# Refining a minibinder against a DUF982 domain

The starting design is an 87-residue minibinder that meets its target, a DUF982 domain-containing protein from Pararhizobium, mainly through its first strand and second helix. All structures and binding effects here are computed estimates that await experimental confirmation.

Target sequence: MPQIHWQKPVKVASHEGEEHIIPGPAEALRSLDRWIRREGCFYERAKDRCHAALELGQPPEDARRAFIVAALDMDVPCARRRL

Starting binder sequence: DDDGVWIRGQTELNPEGVPVLSVQVRSEELARRLFALFEEAKEHGLMARHAGRLNRVEVYAPDLSPEEYEEYLEIIVERMADVLASA

The binder's first strand pairs with the edge of a target strand, V5 and I7 making backbone hydrogen bonds along target P9, K11 and A13. Binder I7, V23, V77 and L84 cover a hydrophobic patch that includes target I68, V69 and L72. Around this patch, binder E78 forms salt bridges with target R45 and R65, D82 with target R65, and R26 with target E19. Every change below is to the binder, and the starting design is the first lead.

## 1. E70→L and L73→Y

Both positions lie in the second helix, where E70 rests on target A79 and L73 has no stable contact. The pair is best called neutral for predicted binding, so the lead stays. Y73 packs on target D73 and V76 and hydrogen bonds to that aspartate, while L70 only grazes the target. The gain at one position may offset the loss at the other.

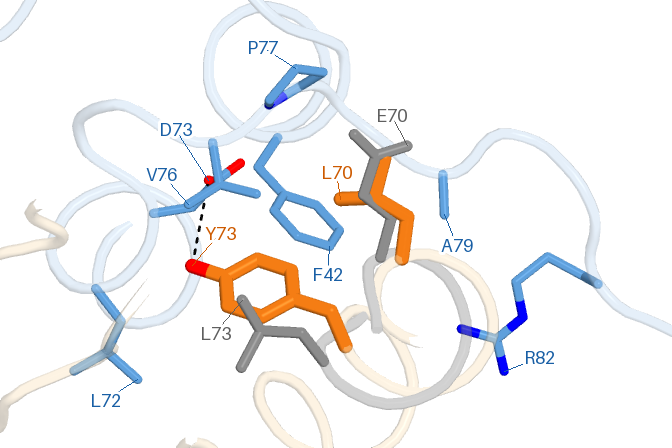
E70→L and L73→Y near target D73, V76 and A79, with old side chains in gray, new ones in orange and target residues in blue. The close-ups each come from a single predicted structure, whose polar contacts are dashed; the text goes by what most predictions agree on, which may be fewer bonds.

## 2. D3→L

D3, in the N-terminal loop, brushes target K8, P9 and K11. The variant is predicted to be a far worse binder and is dropped. It has no reliable placement on the target. Removing a negative charge near the lysines may matter, but such light contacts do not explain so large an effect.

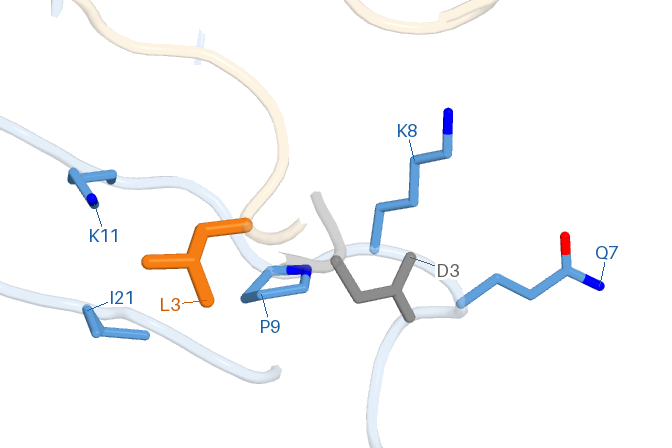
D3→L beside target K8, P9 and K11.

## 3. I7→Q and L84→V

I7 pairs with the target strand and packs on target I68, while the helical L84 covers target I68 and L72. Against the current lead, predicted binding is far worse, and neither change is kept. No dependable complex emerges. Glutamine brings a polar group to a hydrophobic surface and valine shortens the reach toward it, so either could be responsible.

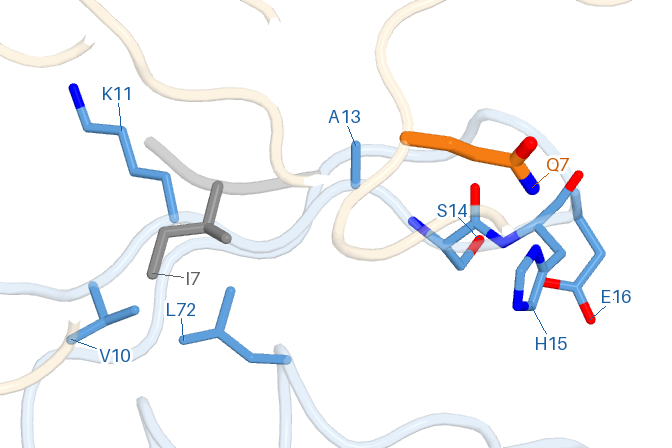
I7→Q, laid onto the earlier design's pose, near target V10, K11 and A13.

## 4. D2→L and A85→L

D2, in the N-terminal loop, forms a salt bridge with target K11. A85, late in the second helix, hydrogen bonds through its backbone to target R64. The variant is expected to bind much more weakly and is discarded. Its position on the target is uncertain. Lost charge pairing or crowding by L85 could account for this.

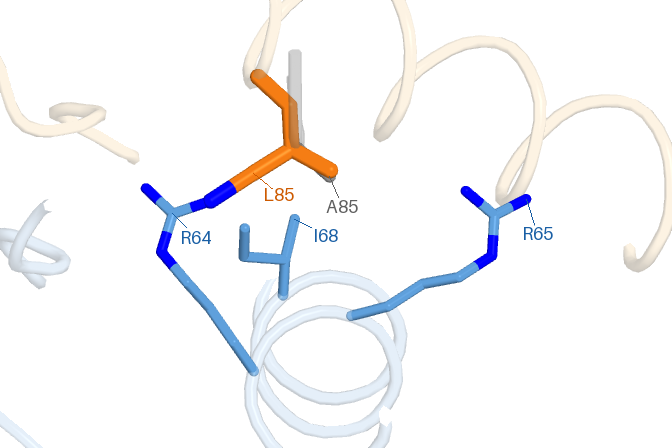
A85→L beside target R64, R65 and I68.

## 5. V77→I and A85→E

V77 packs from the second helix onto target F42, V69 and L72, and A85 makes its backbone bond to target R64. The complex is predicted to be far looser than with the current lead, which stands. No convincing binding mode is found. Glutamate is a more drastic substitution than isoleucine, but the pair cannot show which is at fault.

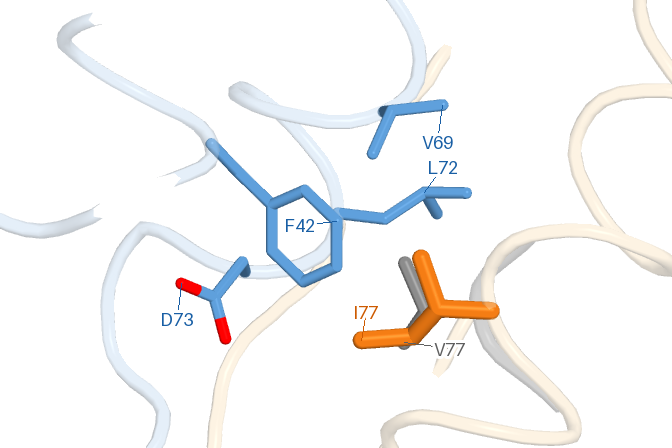
V77→I among target F42, V69, L72 and D73.

## 6. D2→E and V5→Q

D2 pairs with target K11, and V5 lies in the first strand with its side chain on target V10. Introduced together, the changes severely impair predicted binding and are rejected. The variant finds no well-defined seat. Since E2 preserves the charge, the polar Q5 is the likelier cause, though it is not tested alone.

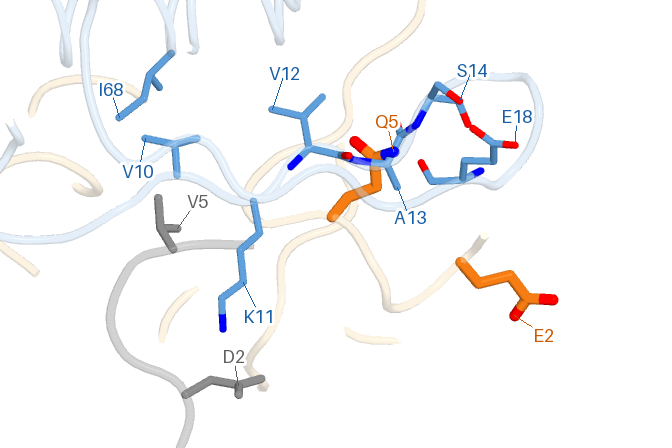
D2→E and V5→Q, laid onto the earlier design's pose, near target V10 and K11.

## 7. M80→G

M80, in the second helix, only skims target L72. This change counts as a heavy loss for predicted binding and is not kept. The complex can no longer be modelled with confidence. Glycine removes the side chain and favors helices poorly, so it may unsettle the segment that presents V77 and L84.

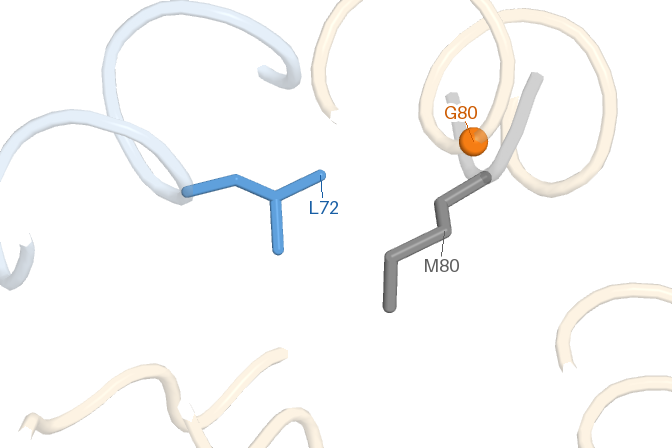
M80→G next to target L72.

## 8. T11→R

T11, in the first strand, lightly touches target D75 and V76. The variant is predicted to be a better binder and becomes the current lead. R11 packs against target D73 and forms a salt bridge with it. Arginine's length and positive charge probably let it use an acidic partner beyond threonine's reach.

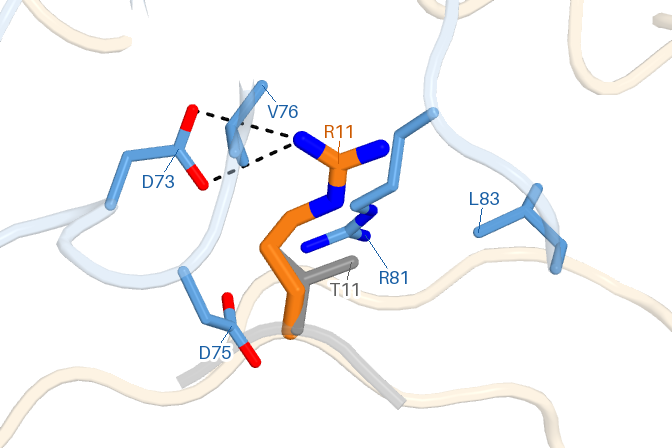
T11→R near target D73, D75 and V76.

## 9. E74→P and V77→I

In the current lead's second helix, E74 packs on target F42 and pairs with target R45, while V77 touches target F42, V69 and L72. Compared with that lead, predicted binding is better, and both changes are carried forward.

P74 gives up the salt bridge but still meets target F42, and I77 keeps valine's contacts while adding target D73. Binder A81 now packs on target V69, as M80 leaves target L72. Closer nonpolar packing may outweigh the lost charge pair, though neither change can be credited alone. Isoleucine's acceptance here shifts suspicion in variant 5 toward A85→E.

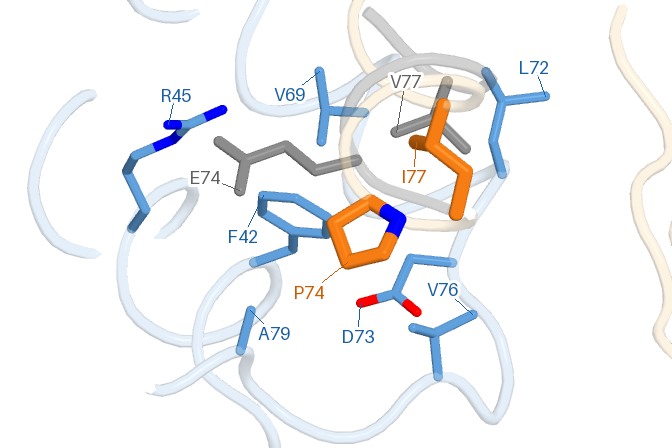
E74→P and V77→I near target F42, R45, V69 and L72.

## 10. D2→P and G9→S

In the current lead, D2 has no persistent contact, and G9 in the first strand grazes target A71 and M74. The variant is expected to bind better and takes over as lead, with both changes.

S9 packs on target L72 and hydrogen bonds to its backbone, while P2 stays clear of the target. Binder D1 gains a salt bridge with target K11, and Q10 a hydrogen bond with target H15. Serine's small hydroxyl offers a plausible explanation, but proline may also help by shaping the N-terminal loop.

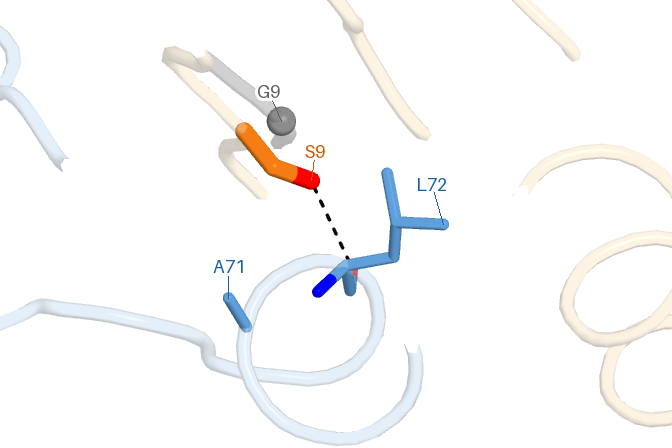
G9→S beside target A71 and L72.

## 11. Q10→R and L21→E

Q10, in the first strand, packs on target H15 and hydrogen bonds to it. L21, in the second strand, has only marginal contact with target L72. The modelled complex is looser than with the current lead, so both changes are dropped.

R10 hardly meets target H15, and E21 packs on target M74. Binder R8 loses its hydrogen bond to the backbone of target S14, and R11 its salt bridge with target D73. New contacts from binder D3 and E70 apparently fail to compensate.

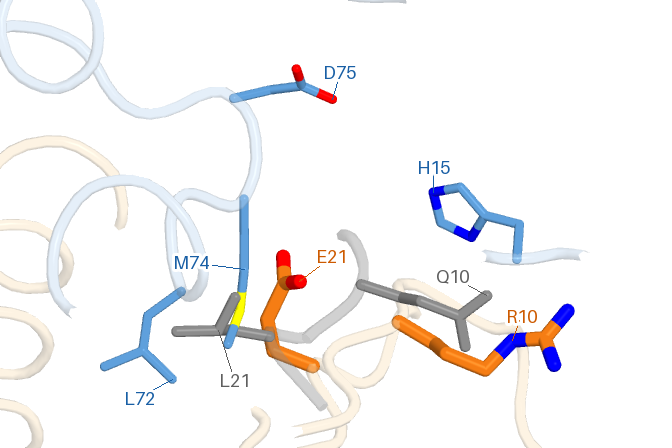
Q10→R and L21→E near target H15, L72 and M74.

## 12. A87→S

The C-terminal A87 hydrogen bonds through its backbone to target R64. When introduced, serine has little effect on predicted binding, and the lead is unchanged. S87 keeps the bond, although binder A85 stops packing on target R65. A backbone contact probably depends little on which small side chain is present.

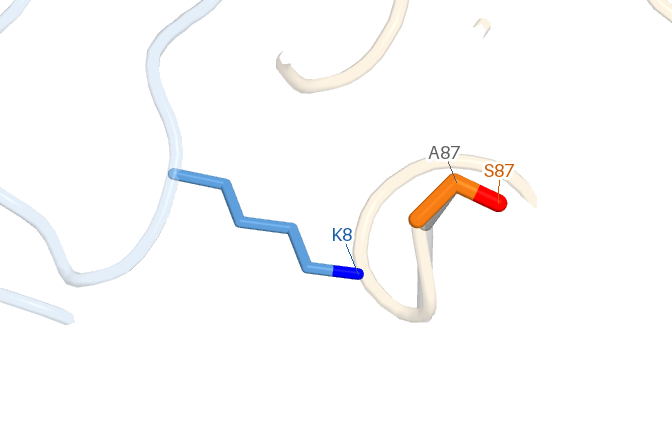
A87→S near target K8.

## 13. G4→W and E78→S

G4, in the N-terminal loop, brushes target K8, P9 and R64. The helical E78 packs on target F42 and forms salt bridges with target R45 and R65. The pair amounts to a major setback for predicted binding and is discarded.

W4 packs on target P9 and K11, but S78 makes no lasting contact. Binder D1, V5 and R8 also lose interactions along the target strand. Both the missing carboxylate and displacement by the bulky tryptophan could contribute.

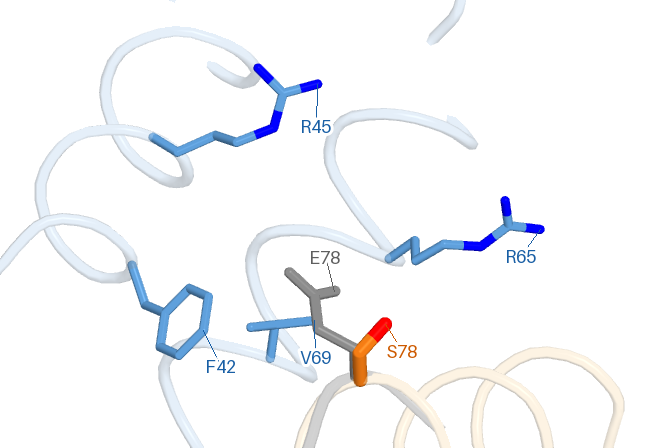
E78→S near target F42, R45 and R65.

## 14. V5→S

V5 makes backbone bonds with target P9 and K11 and packs on target V10. The variant is predicted to be a worse binder and is not retained. S5 still hydrogen bonds to both backbone partners but no longer packs on target V10, and binder A87 switches from target R64 to K8. This single change suggests that strand pairing needs support from a nonpolar side chain.

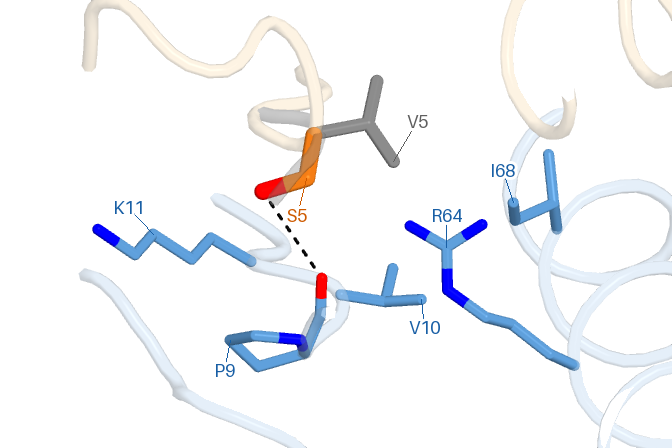
V5→S beside target P9, V10 and K11.

## 15. V5→E and R26→T

V5 holds the strand against target V10, and R26, in a loop, forms a salt bridge with target E19. Relative to the current lead, computed binding is far worse, and the pair is rejected.

E5 merely grazes target K11, and T26 has no regular partner. Binder W6, R8 and Q10 lose hydrogen bonds to target E19, S14 and H15, respectively. The strand appears to loosen, with either change a possible cause.

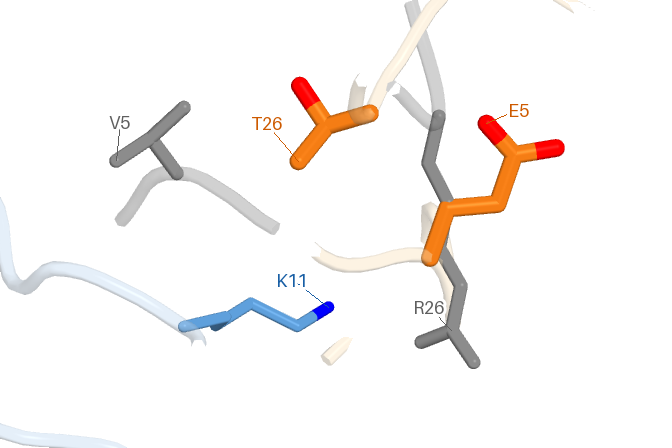
V5→E and R26→T near target K11, with the old binder laid onto the new pose.

## 16. V5→I

V5 sits on target V10, between its backbone partners P9 and K11. The variant is expected to bind about as well, so valine stays. I5 preserves these contacts and also reaches target I68, while binder A85 loses its packing on target R65 and A87 its bond to target R64. Isoleucine, like valine, is β-branched and hydrophobic, which probably explains the tolerance.

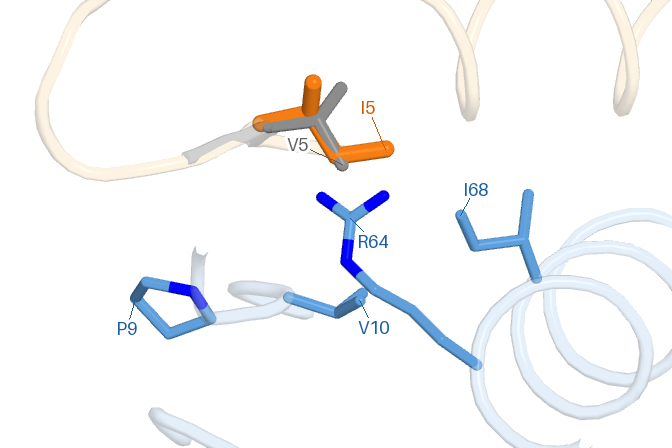
V5→I near target P9, V10 and I68.

## 17. V5→E and D82→E

V5 contributes strand pairing and packing, while D82, in the second helix, forms a salt bridge with target R65. The predicted complex is much looser than with the current lead, and neither change survives.

E5 keeps only the backbone pairing with target K11, and E82 scarcely reaches target R65 despite retaining its charge. Binder I7 and S9 gain contacts around target L72, but W6, R8 and Q10 lose contacts from target A13 to H15. Glutamate at position 5 again looks ill-suited, though the lost salt bridge may share the blame.

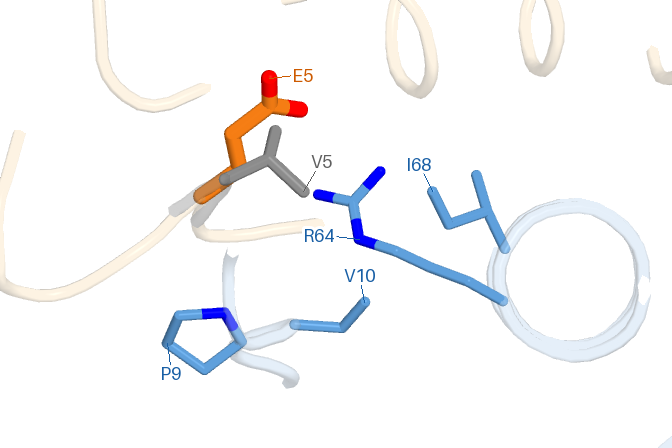
V5→E near target P9, V10 and I68.

## 18. I7→R

I7 pairs with the backbone of target K11 and A13 and packs on target I68. When introduced, arginine sharply impairs predicted binding, and the lead stays. The variant has no trustworthy docking position. A long, charged side chain is probably hard to accommodate against this hydrophobic patch, consistent with the glutamine in variant 3.

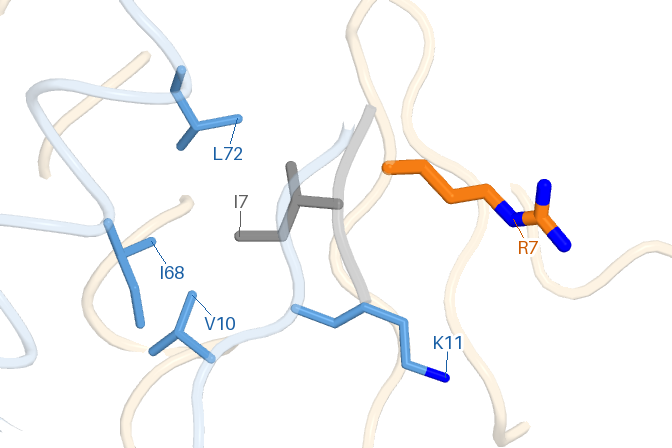
I7→R among target V10, K11, I68 and L72.

## 19. I7→V and L84→F

I7 in the strand and L84 in the helix both pack on target I68, with L84 also covering target L72. The pair rates as a loss for predicted binding and is dropped.

V7 packs on target I68, A71 and L72 but loses backbone pairing with target A13, while F84 keeps leucine's partners. Binder W6 and R8 also lose contacts with the target strand. Both substitutions remain hydrophobic, so altered shape may be shifting the strand.

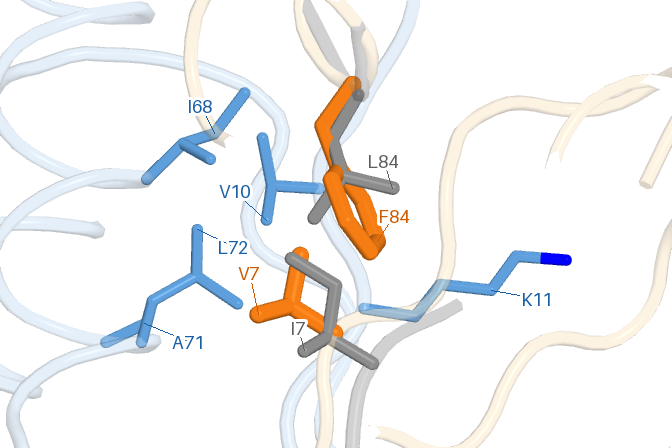
I7→V and L84→F near target I68, A71 and L72.

## The best design

The best design is variant 10, which carries D2→P, G9→S, T11→R, E74→P and V77→I. Its interface is modelled with confidence, and it is predicted to bind far better than the starting design.

Final binder sequence: DPDGVWIRSQRELNPEGVPVLSVQVRSEELARRLFALFEEAKEHGLMARHAGRLNRVEVYAPDLSPEEYEEYLPIIIERMADVLASA

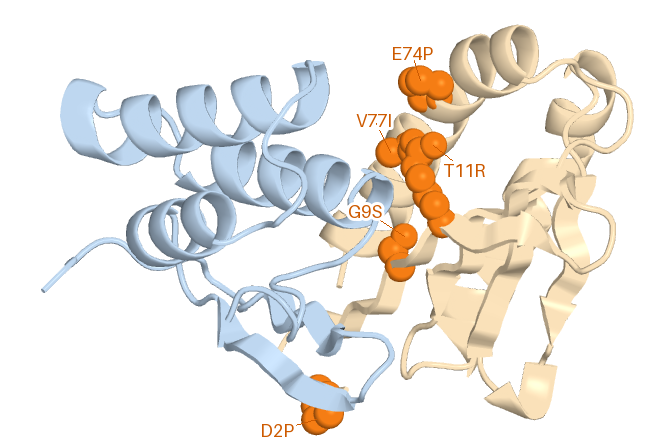
The whole final complex, with the target in pale blue, the binder in pale orange and side chains that differ from the start as orange spheres.

## What this target wants from a binder

The predictions favor a strand paired along target P9 to A13 and supported by hydrophobic side chains: valine or isoleucine at binder position 5, and isoleucine at 7. Farther along, they favor arginine at 11 for target D73. The best design also has a small hydrogen-bond donor, S9, at the backbone of target L72, and Q10 against target H15.

On the helix, they favor nonpolar cover for target F42, I68, V69 and L72, supplied by binder P74, I77, A81 and L84. Binder E78 and D82 complement target R45 and R65, and R26 complements target E19, although none of these salt bridges is tested alone.

The predictions disfavor polar or charged residues at binder positions 5 and 7, glycine at 80 and leucine at 3. Larger residues at 85 are also suspect, though tried only in pairs. Added contacts appear to be worth little when they come at the expense of the strand pairing or the hydrogen bonds around it.